The nanobody in this study covers a patch of β-strands and neighbouring loops on its target, a bacteriocin of the lactococcin 972 family from Actinomycetes. The strands mix small, polar and charged side chains, while the loops offer a lysine and a hydrophobic, proline-rich stretch. Nothing here has been measured: all structures and outcomes are computed.

Target sequence, possibly one domain of the protein: MKRSISTGLATIVMVMGAALTASALSYAGSKYGQYTYTSGSFISIRDNAGDRKFPAVNYKYDGGTKQDGLANKSGYGTTVTKYAPSKITAIQPCLSRSAPFPMGCGDWIY

Starting nanobody: EVQLVESGGGLVQPGGSLRLSCAASGFTFSSAWMSWVRQAPGKGLEWIGRINTGGSTKYNPSLKSLVTISRDNSKNTLYLQMNSLRAEDTATYYCAKAFSSDDDSADPGDLGYWGQGTTVTVSS

Computed backbone of the complex, before any changes:
């Protein structure tokens, strides 16, 4: 059994060979200023960044063949949500930098 | 990784025309909303316009008569056609990708990915 646990007890691991459940991925951490989780095609990102930065997350869907993203530009402490066209199978947390510098992004989480 | 590489900048005479290109890789170009932004020396970023996945464009009203944005999805390339150039159009021109496919913001600070820029100088 492999688990993805980023901060404490908030997010449930993937269970291989057991009953099928909605895919759940998560990231929580100060480096990319967010708490992000998925459930199937649903994705939620909470802004924990502050200080004029905004957090965002890339995600893969359609069996990993397509990618889109979600940015939380609504301010510290807010949550933004979206439904992907199909199940989300990976996420990559990112945090803004001053334009025109690219966002800083972490590793993909599967 | 997302990569955007602008080209086609250089010296051009006032009244001239120039087409800039942006070669894209590391993402599905045909599914992305793409933008052009410029920065004149000593000035802030100025949004030029964007093109969505269907080829529909939206422009900065102050620049609409001077520019045309197009894309060729078969070549993963974004274009900016500029006409009737003047000295005040001297700037670094950036290709940018919207972070999400449904973000229709004209604020350069809302764009997630940027090229290195190509410099256009309009001078006699």
């Amino acid at each position: 059994m492999k688990r993805s646990i980023s901060t404490g007890l908030a997010t449930i691991v993937m269970v291989m060979g057991a009953a099928l459940t909605a895919s759940a991925l998560s990231y929580a951490g100060s480096k990319y200023g967010q708490y992000t989780y998925t459930s199937g095609s649903f994705i939620s990102i909470r802004d924990n960044a502050g200080d004029r930065k905004f957090p965002a997350v890339n995600y893969k869907y359609d069996g990993g063949t397509k990618q889109d993203g979600l940015a939380n530009k609504s301010g510290y402490g807010t949550t933004v949500t979206k439904y992907a066209p199909s199940k989300i199978t990976a996420i990559q947390p990112c945090l803004s930098r001053s334009a025109p510098f690219p966002m800083g992004c972490g590793d993909w989480i599967y | 990784e997302v990569q955007l590489v602008e080209s086609g900048g250089g010296l051009v005479q006032p009244g001239g025309s120039l087409r800039l290109s942006c070669a894209a890789s590391g993402f599905t170009f045909s599914s992305a909303w793409m933008s052009w932004v410029r920065q004149a020396p000593g000035k802030g970023l100025e949004w030029i316009g964007r093109i969505n996945t269907g080829g529909s464009t939206k422009y900065n009203p102050s620049l609409k008569s001077l520019v045309t944005i197009s894309r060729d999805n078969s070549k993963n390339t974004l274009y900016l056609q500029m006409n009737s150039l003047r000295a005040e159009d001297t700037a670094t021109y950036y290709c940018a990708k919207a972070f999400s496919s449904d973000d229709d913001s004209a604020d350069p600070g809302d764009l997630g990915y940027w090229g290195q820029g190509t410099t256009v100088t309009v001078s006699s």

Residues are numbered sequentially along each chain, without an antibody numbering scheme. Every mutation is in the binder, and each trial is made from and compared with the incumbent, the best design so far.

At the start, the binder's CDR3 loop supplies most of the interface. Its F99 lies against the strands, S101 and Y113 hydrogen-bond to target D68 and N58 respectively, and its aspartates pair with target K73 and K82. Binder framework residues L45, Y94 and W114 meet the proline-rich loop.

## Trial 1: F99T

F99T, in CDR3, gives a better predicted binder and becomes the incumbent. The phenylalanine spreads over target A56, V57, N58, G69, L70, C94 and M103. Threonine instead rests against target A71, while binder Y113 gains contact with target M103. The smaller side chain may let the loop settle more comfortably, so a broad footprint need not mean a good fit.

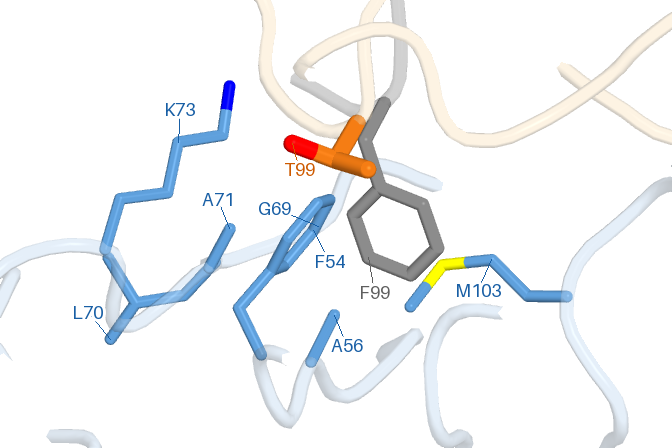
F99T, with the old side chain gray, the new one orange, and target residues including A56, A71 and M103 blue. Each close-up shows one of several predicted models, with close polar atoms joined by dashes; the text goes by what most predictions agree on, which may be fewer bonds.

## Trial 2: T99H, P108N, G112W

Combining T99H, P108N and G112W in CDR3 makes a far poorer predicted binder, with no reliable placement on the target. In the incumbent, T99 touches target A71, P108 grazes target A99, and G112 shares a backbone hydrogen bond with target M103. Tryptophan could obstruct that close approach of the main chains, though the other mutations may contribute.

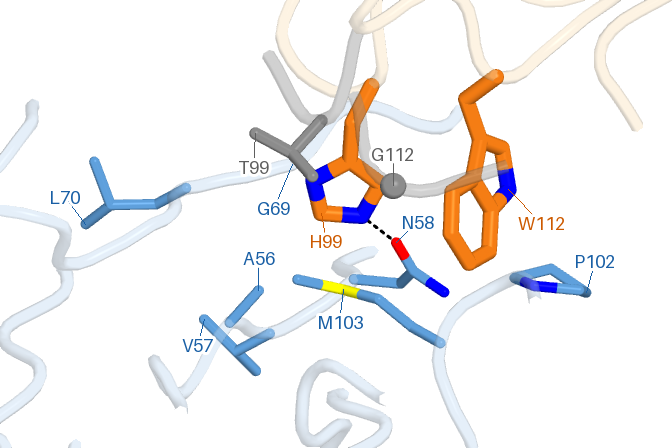
T99H and G112W near target A56, N58, G69 and M103.

## Trial 3: S31K, S101K

With S31K in CDR1 and S101K in CDR3, the design is a much poorer predicted binder. Binder S31 has no stable contact, whereas S101 hydrogen-bonds to target D68 through both backbone and side chain. Lysine might seem a natural partner for an aspartate, but no dependable pose emerges, and neither lysine can be blamed alone.

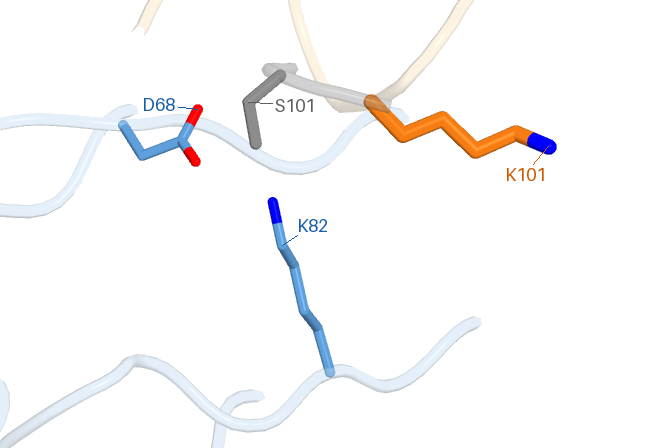
S101K, overlaid on the incumbent's pose, beside target D68 and K82.

## Trial 4: D102E, G112M, Y113F

The CDR3 mutations D102E, G112M and Y113F yield a far poorer predicted binder whose position is uncertain. Binder D102 only brushes target K82, so the others are likelier causes. Phenylalanine lacks the hydroxyl with which Y113 can bond to target N58, and methionine adds bulk where G112 meets the backbone of target M103.

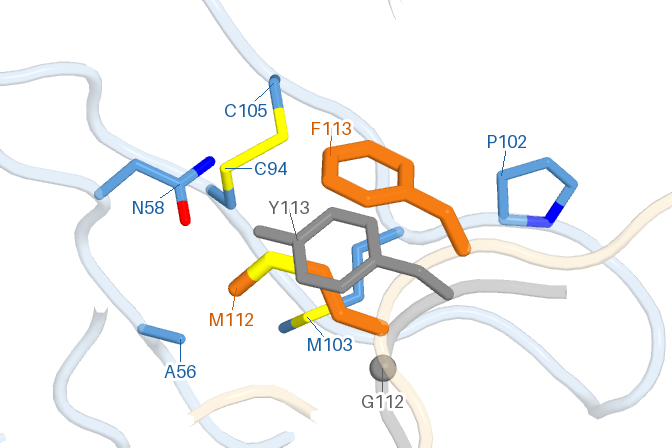
Y113F and G112M with target N58, P102 and M103.

## Trial 5: S100G, S101M, Y113I

S100G, S101M and Y113I, all in CDR3, produce a much poorer predicted binder. The incumbent's S100 sits lightly against the strands, while the side chains of S101 and Y113 bond to target D68 and N58. Neither methionine nor isoleucine offers a hydroxyl, and glycine may loosen the loop. Without a trustworthy pose, these remain inferences.

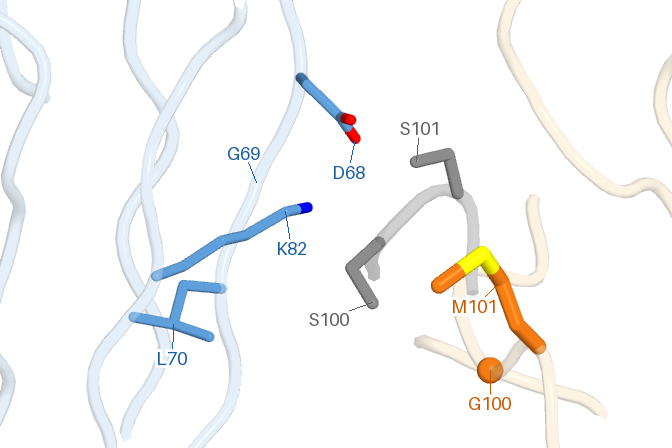
S101M and S100G, superimposed on the incumbent's pose, near target D68, G69 and K82.

## Trial 6: Y113V

Y113V alone makes a far poorer predicted binder, which cannot be placed with confidence. This CDR3 tyrosine both hydrogen-bonds to target N58 and lies against target M103. Valine is short and nonpolar, and probably serves neither role. The single mutation shows that the position matters, without separating the ring's contribution from the hydroxyl's.

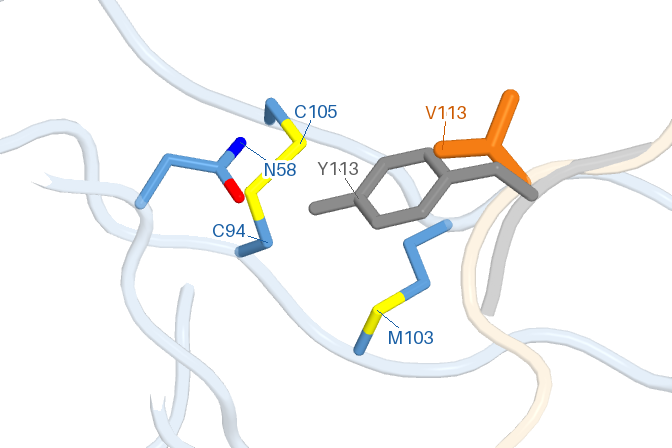
Y113V, laid onto the incumbent's pose, with target N58 and M103.

## Trial 7: S101E

The S101E variant is a poorer predicted binder. Its CDR3 backbone still bonds to target D68, but the serine's side-chain bond is gone, and glutamate presses a negative charge close to that aspartate. Repulsion is the likely cost.

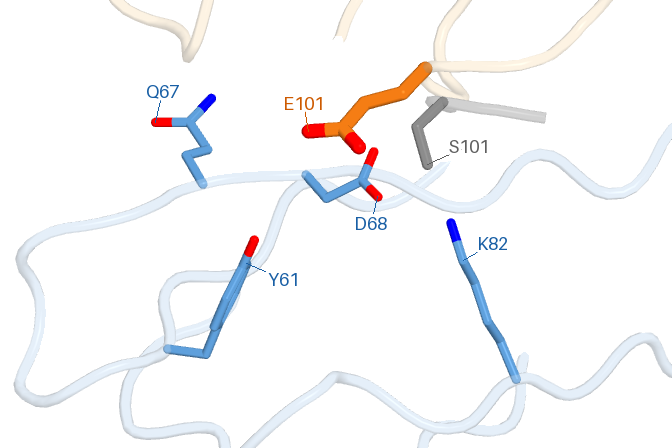
S101E beside target Q67, D68 and K82.

## Trial 8: T53S, L111F

T53S in CDR2 and L111F in CDR3 give a better predicted binder, and both carry forward. Neither position steadily touches the target, before or after. Elsewhere, binder T99 trades target A71 for A56 and G69, and binder D110 loses its backbone bond to target K73. The loop may shift, but the contacts do not clearly explain the gain.

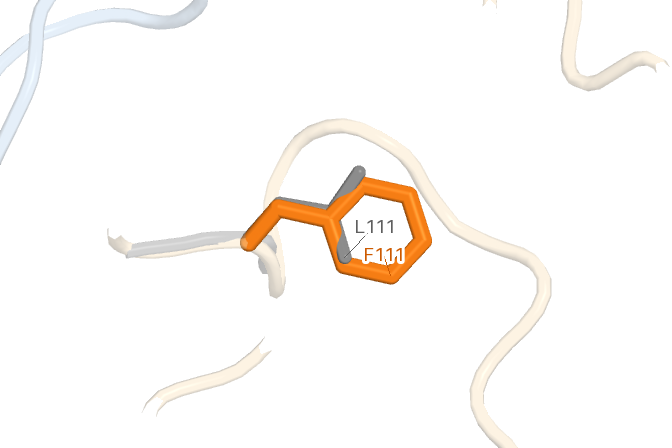
L111F, with no target residue near enough to be drawn.

## Trial 9: D103Q, P108I

Introducing D103Q and P108I into CDR3 leaves a poorer predicted binder. Binder D103 forms a salt bridge with target K73, whereas neutral glutamine finds no lasting partner. Isoleucine, like the proline before it, merely grazes target A99. The lost charge pair is therefore the more plausible cause.

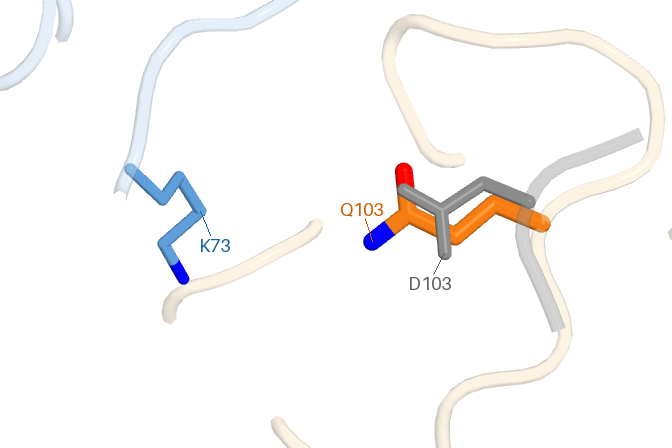
D103Q and target K73.

## Trial 10: S101D, G109F

The CDR3 pair S101D and G109F results in a far poorer predicted binder with no reliable pose. Aspartate would replace the serine's side-chain bond to target D68 with a like charge, recalling S101E. Phenylalanine also adds bulk where glycine skims target F54 and A99, so the cause may be shared.

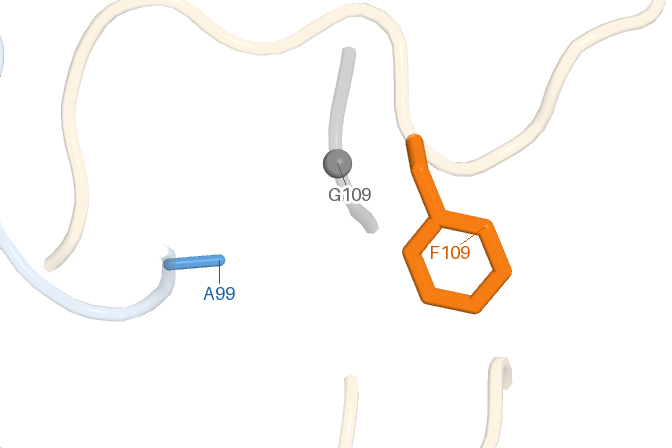
G109F, overlaid on the incumbent's pose, near target A99.

## Trial 11: G26I, G112V

With G26I in CDR1 and G112V in CDR3, the nanobody is a much poorer predicted binder, and its placement is unresolved. Binder G26 hardly reaches target Q67, but G112 bonds to the backbone of target M103. Branched valine may disturb that geometry, which would fit the earlier designs carrying tryptophan or methionine here.

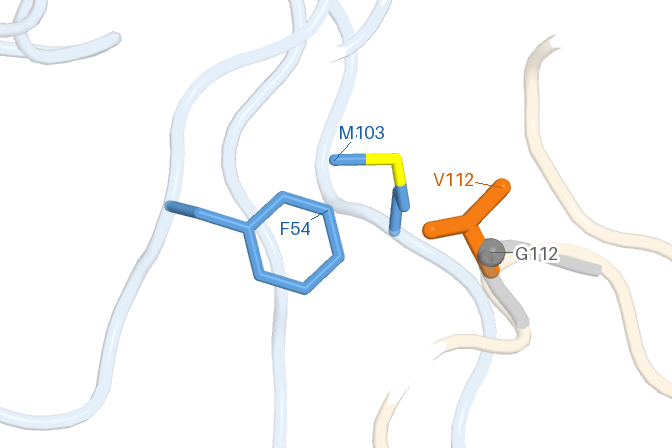
G112V beside target F54 and M103.

## Trial 12: W33Y, S101L, G109R

W33Y in CDR1, with S101L and G109R in CDR3, makes a better predicted binder and the new incumbent. Leucine gives up the serine's side-chain bond but keeps the backbone bond to target D68 and nestles against it. Binder position 33 still lacks steady contact, and R109 only skims target F54 and A99. No mutation can be credited alone, but the serine's hydroxyl is evidently dispensable in this setting.

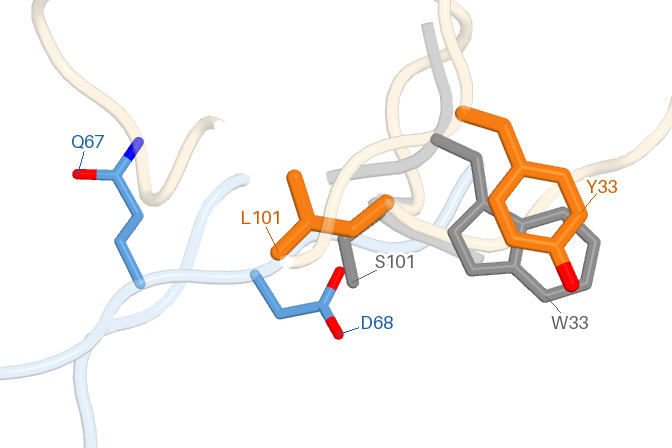
S101L and W33Y with target Q67 and D68.

## Trial 13: S100Q, L101N

S100Q and L101N, adjacent in CDR3, give a far poorer predicted binder without a dependable pose. In this incumbent, S100 hydrogen-bonds to target K82 and the backbone of target G69, while L101 lies against target D68. Glutamine may be too long for the serine's niche, and asparagine may not reproduce the leucine's packing.

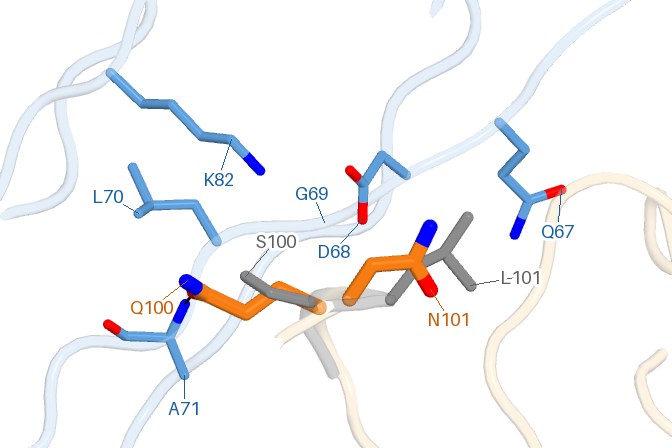
S100Q and L101N near target D68, G69 and K82.

## Trial 14: A98G, D110E

Together, A98G and D110E in CDR3 produce a better predicted binder, which takes over as incumbent. Glutamate preserves the salt bridge and packing with target K73, and binder position 98 still makes no steady contact. Binder W114 gains target F101 and binder Y113 regains target M103, although binder S100 loses its bond to target G69. A longer acid or a more flexible loop base may improve seating against the hydrophobic loop.

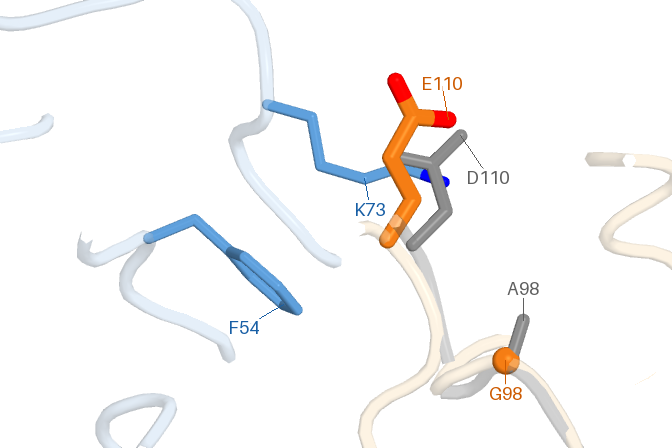
D110E and A98G with target F54 and K73.

## Trial 15: L101T

L101T turns the incumbent into a poorer predicted binder. Threonine keeps this CDR3 position's backbone bond and packing with target D68 and even adds a side-chain hydrogen bond, yet binder W114 loses contact with target F101. An extra bond in one place may not repay weaker packing elsewhere.

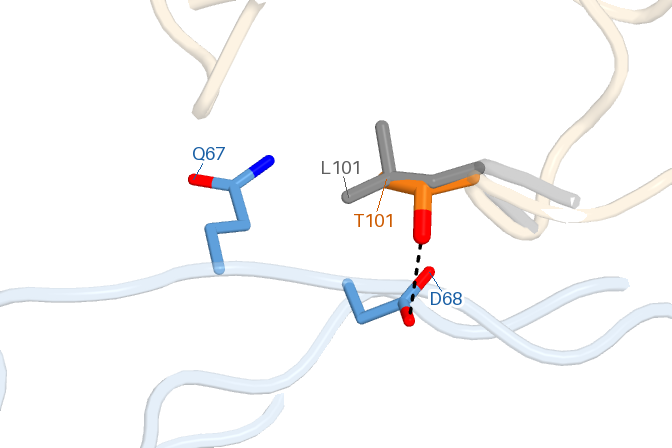
L101T beside target Q67 and D68.

## Trial 16: T99F, R109T, E110D

The design carrying T99F, R109T and E110D in CDR3 is a far poorer predicted binder. Phenylalanine again reaches target V57, N58, C94 and M103, while binder W114 loses target F101 and P102. Aspartate touches target K73 and bonds to it through the backbone, but the salt bridge disappears. Binder position 109 stays peripheral. Both the ring's bulk and the lost charge pair could contribute.

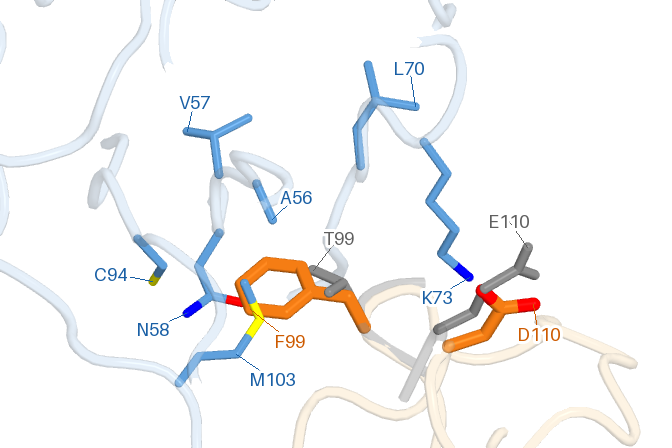
T99F and E110D among target A56, N58, K73 and M103.

## Trial 17: S100H, R109F

S100H with R109F, both in CDR3, makes a much poorer predicted binder. These positions go from glancing contact to real packing, histidine against target G69 and phenylalanine against target A99. Binder E110 gains a backbone bond to target K73, but framework L45 loses target P100. The rings may nudge the binder out of position, though the contacts hardly explain so large a drop.

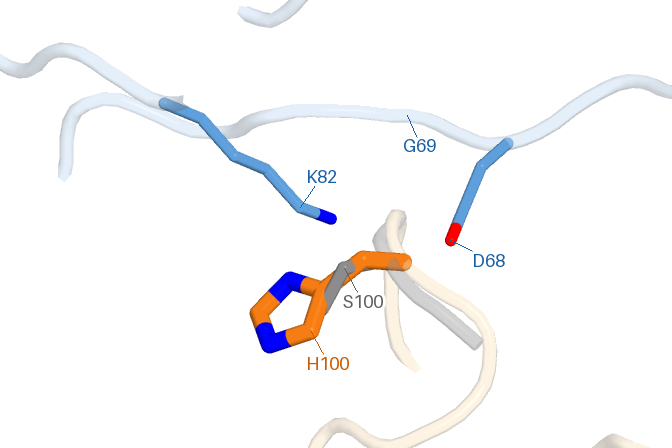
S100H near target D68, G69 and K82.

## Trial 18: T99F, D103E

Pairing T99F with D103E in CDR3 gives a far poorer predicted binder. Glutamate retains the salt bridge to target K73. Phenylalanine contacts target A56, C94 and M103, and binder W114 once more loses target F101 and P102. Seeing this loss in both T99F designs suggests that the ring interferes with the framework's fit against the hydrophobic loop.

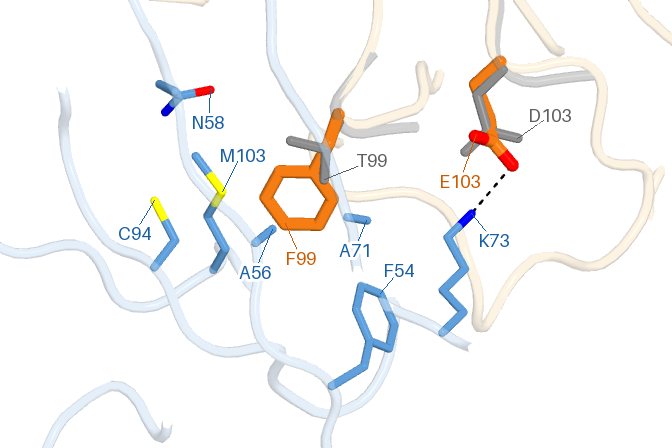
T99F and D103E with target A56, K73, C94 and M103.

## What this target wants

The best design is the incumbent from trial 14, a far better predicted binder than the start, with a confidently modelled interface. It carries W33Y, T53S, A98G, F99T, S101L, G109R, D110E and L111F, of which only F99T is tested alone.

Final sequence: EVQLVESGGGLVQPGGSLRLSCAASGFTFSSAYMSWVRQAPGKGLEWIGRINSGGSTKYNPSLKSLVTISRDNSKNTLYLQMNSLRAEDTATYYCAKGTSLDDDSADPREFGYWGQGTTVTVSS

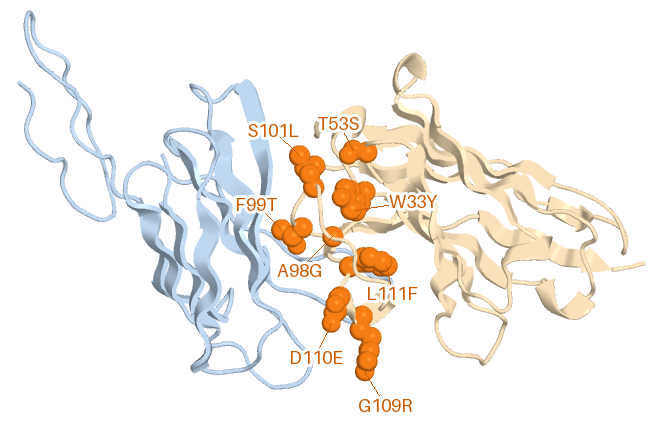
The final complex, with the target pale blue, the binder pale orange, and side chains that differ from the start as orange spheres.

Along the strands, the predictions favor a compact threonine at binder position 99, against target A56, G69 and L70, followed by serine at 100 and leucine at 101, whose backbone bonds to target D68. They favor acids at binder positions 103 and 110 to pair with target K73. Binder G112 supplies the backbone bond to target M103, and Y113 spans target N58 and M103. The framework's hydrophobic L45, Y94 and W114 cover the target loop from A99 to P102.

The predictions argue against a bulky ring at binder position 99, a negative charge facing target D68, and a short aliphatic residue in place of Y113. Enlarging binder residue 100 or 112, or neutralizing D103, also looks unfavorable, although that evidence comes only from combined mutations.